Designing a nanobody against a Thauera baseplate assembly protein

A methionine exposed on a strand was the most distinctive residue of this site on the baseplate assembly protein from Thauera. Around it lay glycine-rich stretches of backbone, a loop carrying a proline and an aspartate, and a helix bearing a glutamate.

Target sequence: MSERYYGKYRGMVLNNIDPMQQGRLQVQVPDVAGLAPASWAMPCVPIAGLQNGMVALPVIGSGVWIEFEQGNPEFPIWVGCFWGSAAEIPALALATPPGLPAITFQTPLQNGLTISDLPGPTGGIMLKSATGATLIVNDTGIYIQNGKGASITLLGPSVTINNGALMVT

Starting nanobody sequence: EVQLVESGGGQVETGGSLRLSCQASGSLSGFKLVAWFRQRPGKEREFVATIRNRDGEKTYGSSVKGRFTISRDNAKSTVYLQMNSLKPEDTAVYYCYALSRRGFSWGQGTQVTVSS

Folding the sequences together gives this model.
């Protein structure tokens, strides 16, 4: 009878380039004695199927939660991630004041998407590039700018391009 | 919280040796795993070596196995990477990493340059 490992175990991502392109992670799970570090953990993602689903791979060195299929250590599954410290929290998430609901997706170079309950011209739904271009949709209007002087702003009945170079009411 | 500081990097000729050190600000007994990673120029960070705290088991990346040895000194709260038979491909910034029940930490990195 082989030992069974139930619940969540902390792991570390060794390699995230799955040669079979199935979203697998090669992980180290220090609390599981005798587990070979070459094991590839299958993904547990919110949605997957034929030409359909969510793909988001943790970077190398990320903290991951590992479970095992029916406790069998030969069949690891990565089921989520954890941050190592406050310094790793996405900067885009920290821009929303504490206590306001927000959902943030961000990559390491800070391209991102935030859905925030912050009211006003800088709140709401924002797409942001690493270089500072934004698209903002909120309760006051729609704001598109490329971070280099070009803009489109929708406020009330008006569309303003480049701060007034073209205005349509 | 726990800080990791790497040292021992520098320039060395092909075939030479270096020993890297990673000093922890606290006891190593609080970590489940300590590891070395490296980032070669223009490449993503890659795994080099681990040492598991509970039993001292060591694991190595395929490109360094047989040439590099990870070890620790609990009294000095220090983890080492002995690098032998160095090749130009080993040129990288080397990072110390530690995993605990509370999260994980990275060091700032130390540069190793292997000249032809």

All structures and binding effects described here were predicted by computation, and none was measured. Residues are numbered sequentially along each chain, without an antibody numbering scheme, and every swap was in the binder.

At the start, binder L33, F37 and Y97 surrounded that methionine, target M12. Binder K32 in CDR1 and R52 and R54 in CDR2 met the target loop from P30 to V32. In CDR3, F104 lay against target S62, G63, F82, W83, G84 and E88. Each step was made from the best design so far, called the reference, and compared with it.

The first step, R to L at position 52 with G to S at position 103, was computed to be unfavorable. Binder R52 had rested on target P30 and hydrogen bonded to the backbone of target V32. Leucine kept the proline contact, but its side chain cannot donate a hydrogen bond, which may explain the loss. Position 103 in CDR3 only grazed the target in either form.

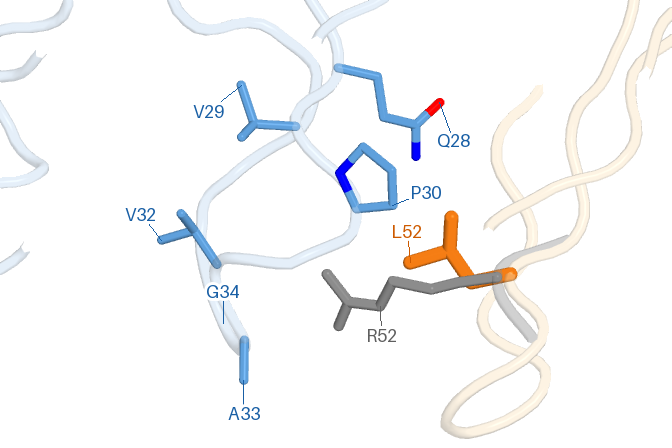
R to L at position 52 near target P30 and V32, with the old side chain gray, the new one orange and target residues blue. The close-ups each come from a single predicted structure, whose polar contacts are dashed; the text counts only contacts that most of the models share.

With Y to V at position 97 and L to R at position 99, predicted binding was far weaker. These CDR3 residues had covered target M12, G61, P30 and F82, and the variant had no reliable placement. Putting a charge against nonpolar P30 and F82 was a plausible cause, though the swaps were not separated.

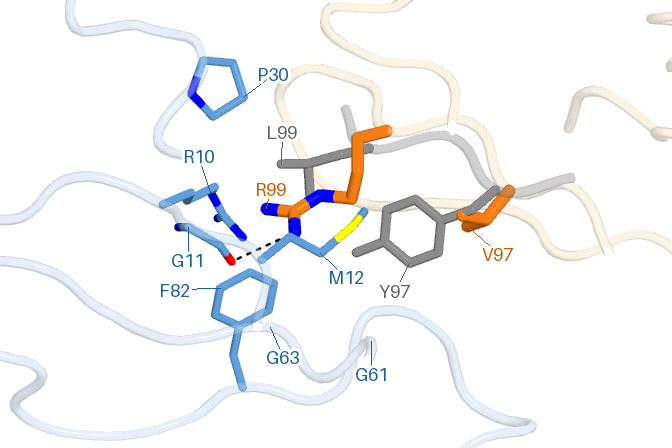
L to R at position 99 and Y to V at position 97, with target M12, P30, G61 and F82.

Swapping L to Q at position 33 and R to M at position 54 was predicted to diminish binding greatly. Binder L33 had nestled among target M12, Q28 and P30, while binder R54 had bonded to the backbone of target D31. No dependable complex emerged. Glutamine may have been too polar for its surroundings, and methionine lacks arginine's hydrogen bond donors.

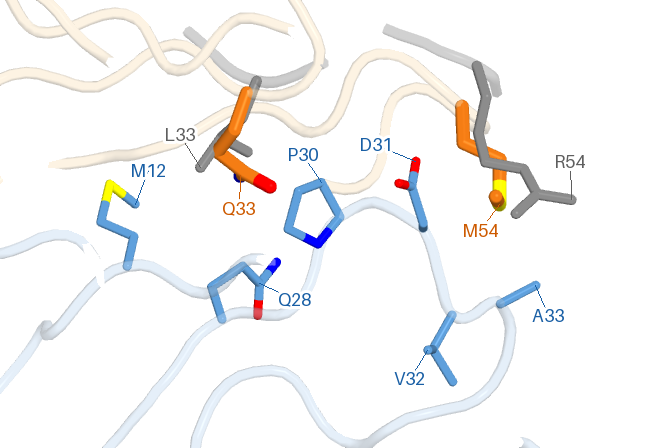
L to Q at position 33 and R to M at position 54, with target M12, Q28, P30 and D31.

A step combining K to M at position 32, Y to F at position 97 and S to F at position 100 scored far below the reference, still the starting design. It removed the charge that paired with target D31, stripped the hydroxyl from a tyrosine bonded to target G61, and added bulk near target R10. The resulting geometry was too uncertain to show which mattered.

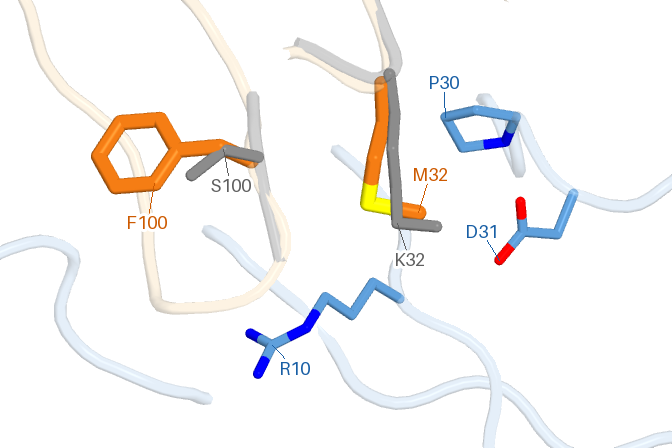
K to M at position 32 and S to F at position 100, with target R10, P30 and D31.

After V to L at position 34 and F to Y at position 104, computed binding went up, and this design became the reference. Binder Y104 kept all the packing of the phenylalanine and added hydrogen bonds to target E88 and the backbone of G63, plus a main-chain bond with target G84. A ring tipped with a hydroxyl seemed well suited to a patch mixing aromatic residues with polar groups. Position 34 in CDR1 made no lasting contact either way, so tyrosine was the likelier contributor, although it was not tested alone.

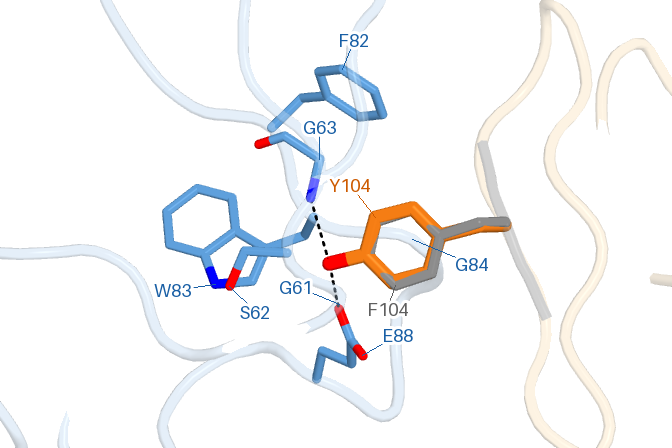
F to Y at position 104, with target G63, F82, W83, G84 and E88.

R to Y at position 52 together with R to Y at position 101 was computed to be strongly unfavorable. The arginines had bonded to the target backbone at V32 and R10, respectively. The nanobody now sat differently, with its Y52 on target M12 and its Y101 on target A87 and E88, suggesting that the original arrangement accommodated one or both rings poorly.

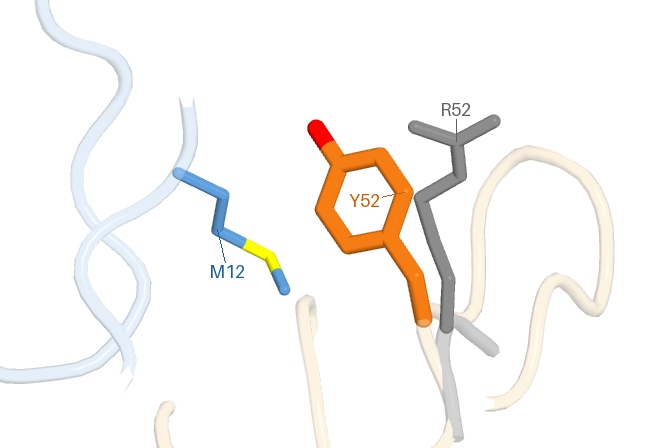
R to Y at position 52 beside target M12, with the old binder laid onto the new pose.

E to S at position 57 and L to M at position 99 were predicted to boost binding, and both were carried forward. Binder L99 had touched target P30 and F82, whereas the longer, more flexible methionine lay on target M12. Binder R52 also gained a bond to the backbone of target P30 and a contact with A33. Position 57 in CDR2 had no consistent partner. The gain may have come from a better fit over M12, the closer hold on the loop, or both.

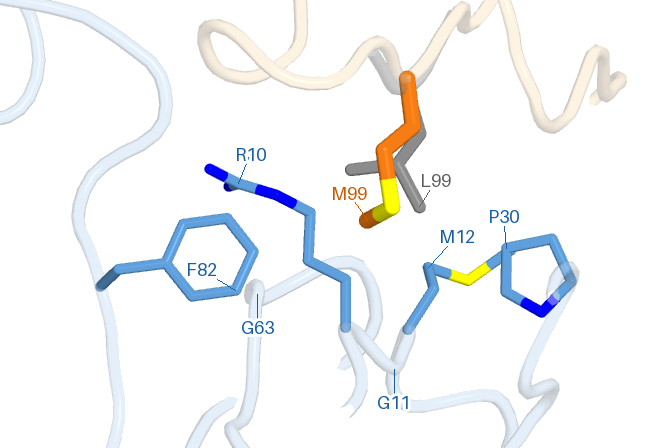
L to M at position 99, with target M12, P30 and F82.

The next step, G to N at position 30, R to K at position 54 and S to E at position 57, scored level with the reference and was not kept. Position 30 never settled against the target, position 54 lost its faint contact with the loop, and the restored glutamate only brushed target A33 and G34. Such marginal contacts were consistent with the lack of change.

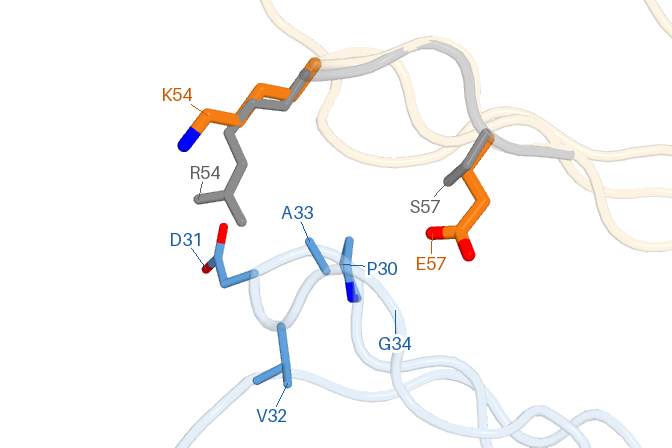
R to K at position 54 and S to E at position 57, with the target loop from P30 to G34.

K to H at position 32 with Y to E at position 97 left predicted binding about the same, and the reference stood. Histidine stayed on target P30 but lost the salt bridge to D31. Glutamate lay against target M12 and G61 without the tyrosine's hydrogen bond. Other residues may have compensated: binder R101 took up a salt bridge with target D31, while binder A35 and M99 gained contacts with target M12 and G11, respectively.

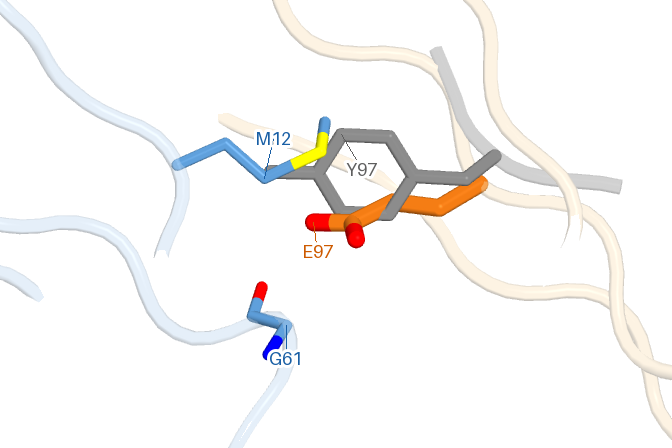
Y to E at position 97, with target M12 and G61.

Computed binding went down with Y to R at position 97 and R to Y at position 101. Binder R97 kept the bond to target G61 and added a salt bridge to E88, and binder M99 touched more of the target. However, binder Y104 lost its hold on target S62 and G63, and position 101 lost its backbone bond to target R10. The new contacts apparently did not repay those losses.

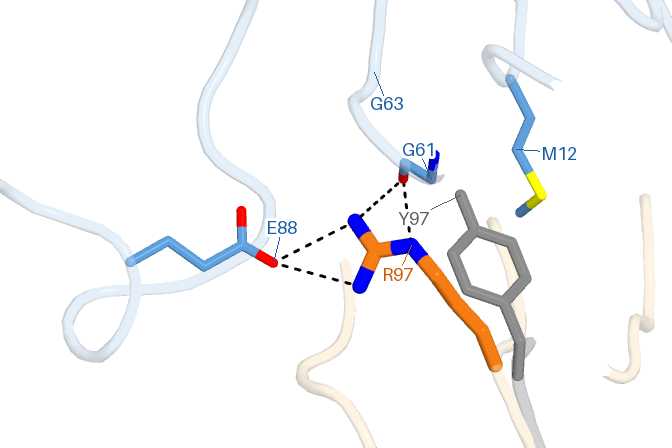
Y to R at position 97, with target M12, G61, G63 and E88.

When G to E at position 103 was paired with Y to G at position 104, predicted binding was much weaker. Glycine retained only the main-chain bond with target G84, and the glutamate scarcely reached that residue. Binder Y97 also lost its bond to target G61. Emptying the space that the tyrosine ring had filled was the most likely cause.

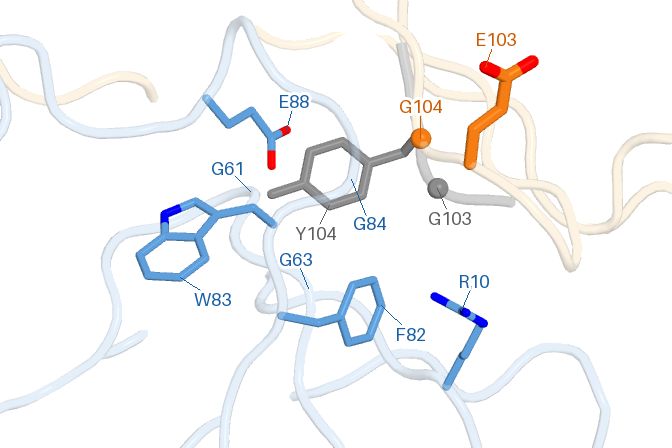
Y to G at position 104 and G to E at position 103, with target G63, F82, G84 and E88.

K to F at position 32 with Y to L at position 104 scored far below the reference. Leucine reached target G84 and E88 but gave up S62, G63, F82 and W83, along with the side-chain hydrogen bonds. Binder F32 lay on target R10, P30 and D31, and the salt bridge passed to binder R101. Even with a new bond from binder W106 to target E88, a branched nonpolar side chain seemed a poor substitute for the flat ring.

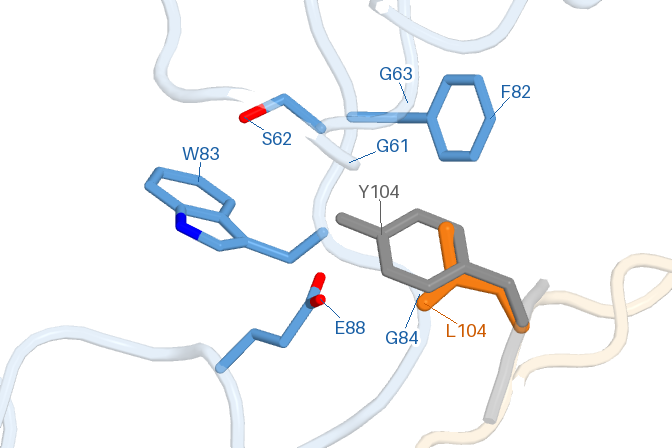
Y to L at position 104, with target S62, G63, F82, W83, G84 and E88.

T to I at position 59, Y to N at position 97 and Y to H at position 104 were together computed to be about neutral, and were not adopted. In CDR2, isoleucine traded a hydrogen bond with target Q28 for packing against Q28 and P37. Asparagine hardly met target M12, while histidine held on to target S62 and G84. Binder A35, M99 and W106 picked up contacts. Histidine's flat, polar ring may have partly replaced tyrosine, with gains elsewhere covering the difference.

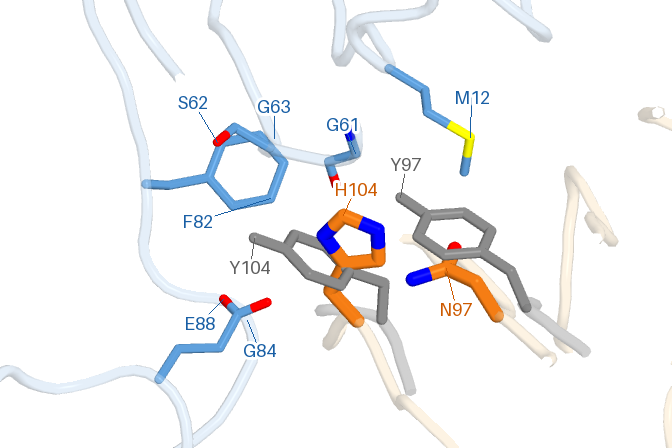
Y to H at position 104 and Y to N at position 97, with target M12, G61, S62 and G84.

A to I at position 35 and R to F at position 101 were predicted to diminish binding sharply. Binder A35 had sat at the edge of target M12, and binder R101 had made a backbone bond with target R10. The variant could not be placed with confidence, so crowding of M12 by isoleucine and a poor fit of the ring both remained conjectures.

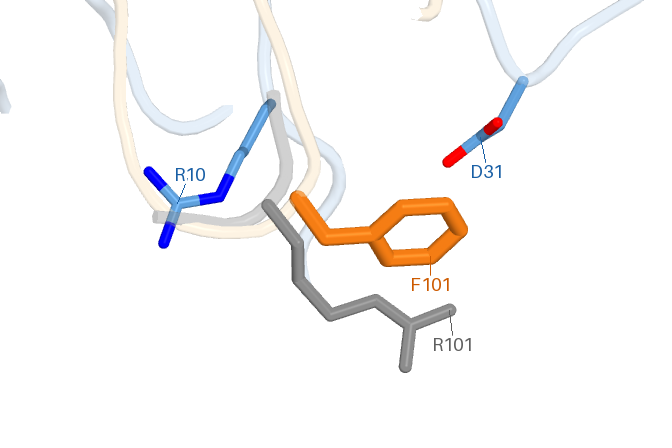
R to F at position 101, with target R10 and D31.

Following R to D at position 52 and Y to Q at position 104, computed binding went down steeply. Aspartate, short and unable to donate to backbone carbonyls, lost the bonds to target P30 and V32. Glutamine still bonded to target E88 but no longer covered F82 or W83, and binder Y97 lost its bond to target G61. Both ends of the interface appeared to have loosened at once.

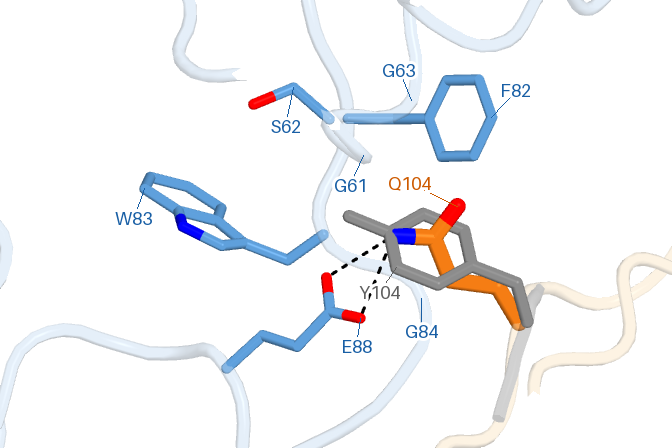
Y to Q at position 104, with target F82, W83, G84 and E88.

The combination of R to W at position 52, R to Y at position 101 and Y to L at position 104 was computed to be highly unfavorable. All three original residues had made hydrogen bonds to the target, and no credible bound arrangement was found without them. The result echoed earlier steps at these positions but could not apportion the loss.

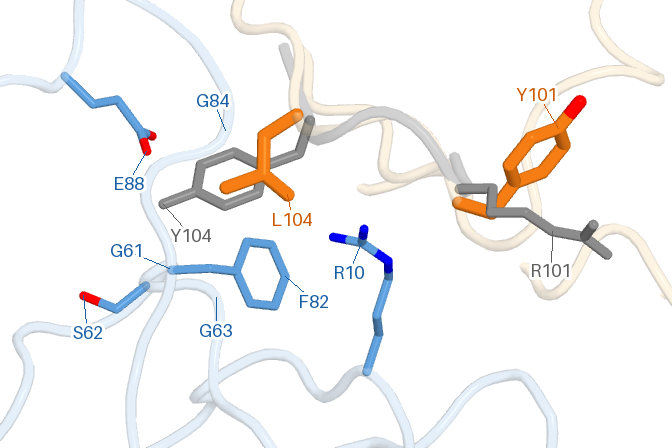
Y to L at position 104 and R to Y at position 101, with target R10, G63, F82 and E88.

A design with L to W at position 33, R to Y at position 54 and T to F at position 59 scored far below the reference. Binder L33 had fitted against target M12, Q28 and P30, binder R54 had skimmed the loop, and binder T59 had bonded to target Q28. The new rings may have been too bulky, but there was no trustworthy structure to confirm it.

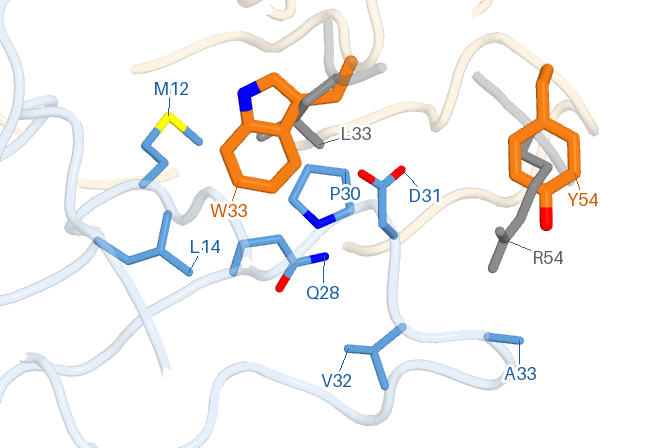
L to W at position 33 and R to Y at position 54, with target M12, Q28, P30 and D31.

With F to L at position 31, L to V at position 34 and R to K at position 54, predicted binding was stronger, and all three swaps were kept. Lysine lay against target D31 and A33 and bonded to the D31 backbone, where arginine had made only glancing contact. Binder K32 gained contact with target R10, and binder A35 and T50 with target M12. In exchange, T50 lost its bond to target Q28, and binder R52 lost its bond to target P30 and its contact with A33. Neither position 31 nor 34 engaged the target steadily. Because the same lysine had made no lasting contact in an earlier, neutral step, the CDR1 swaps may have helped indirectly by adjusting how the loops sat.

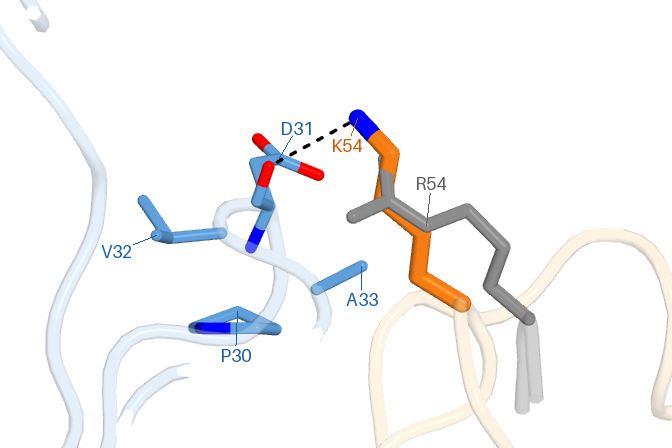
R to K at position 54, with target P30, D31, V32 and A33.

This design was the best overall, scoring far above the start with a confidently predicted interface. It carried F to L at position 31, R to K at position 54, E to S at position 57, L to M at position 99 and F to Y at position 104. Position 34 had returned to valine.

Final sequence: EVQLVESGGGQVETGGSLRLSCQASGSLSGLKLVAWFRQRPGKEREFVATIRNKDGSKTYGSSVKGRFTISRDNAKSTVYLQMNSLKPEDTAVYYCYAMSRRGYSWGQGTQVTVSS

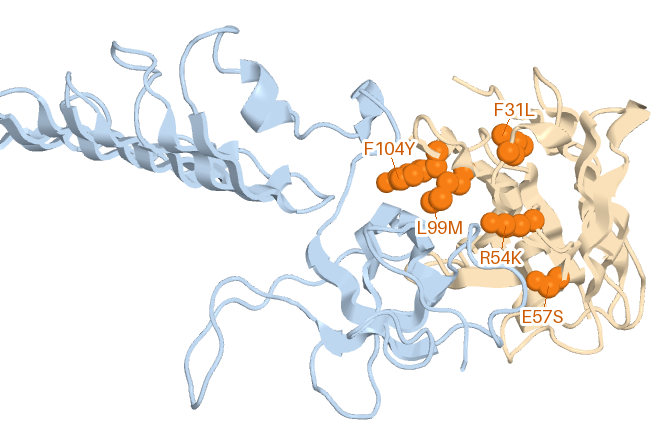
The whole final complex, with the target pale blue, the binder pale orange and the side chains that differ from the start as orange spheres.

The predictions favored a nonpolar cover over target M12, flanked by hydrogen bonds to exposed target backbone. Binder L33, A35, F37, T50, Y97 and M99 formed the cover. On one side, position 104 did best as tyrosine, whose ring and hydroxyl served target G63, F82, W83, G84 and E88, although histidine was tolerated in one combination. On the other, the target loop was best matched by long, positive hydrogen bond donors. Binder R52 ended up bonded to target Q28 and the backbone of V29, V32 and L35, while binder K54 and K32 engaged target D31. Positions 32 and 97 accepted some change when neighbors gained contacts.

The predictions argued against replacing binder R52, against glycine, leucine or glutamine at position 104, and against aromatic rings at position 101. With less evidence, they also disfavored a polar or oversized residue at position 33, added bulk at position 35 and arginine at position 99. Every step combined swaps, so these preferences were inferences, firmest where several variants agreed.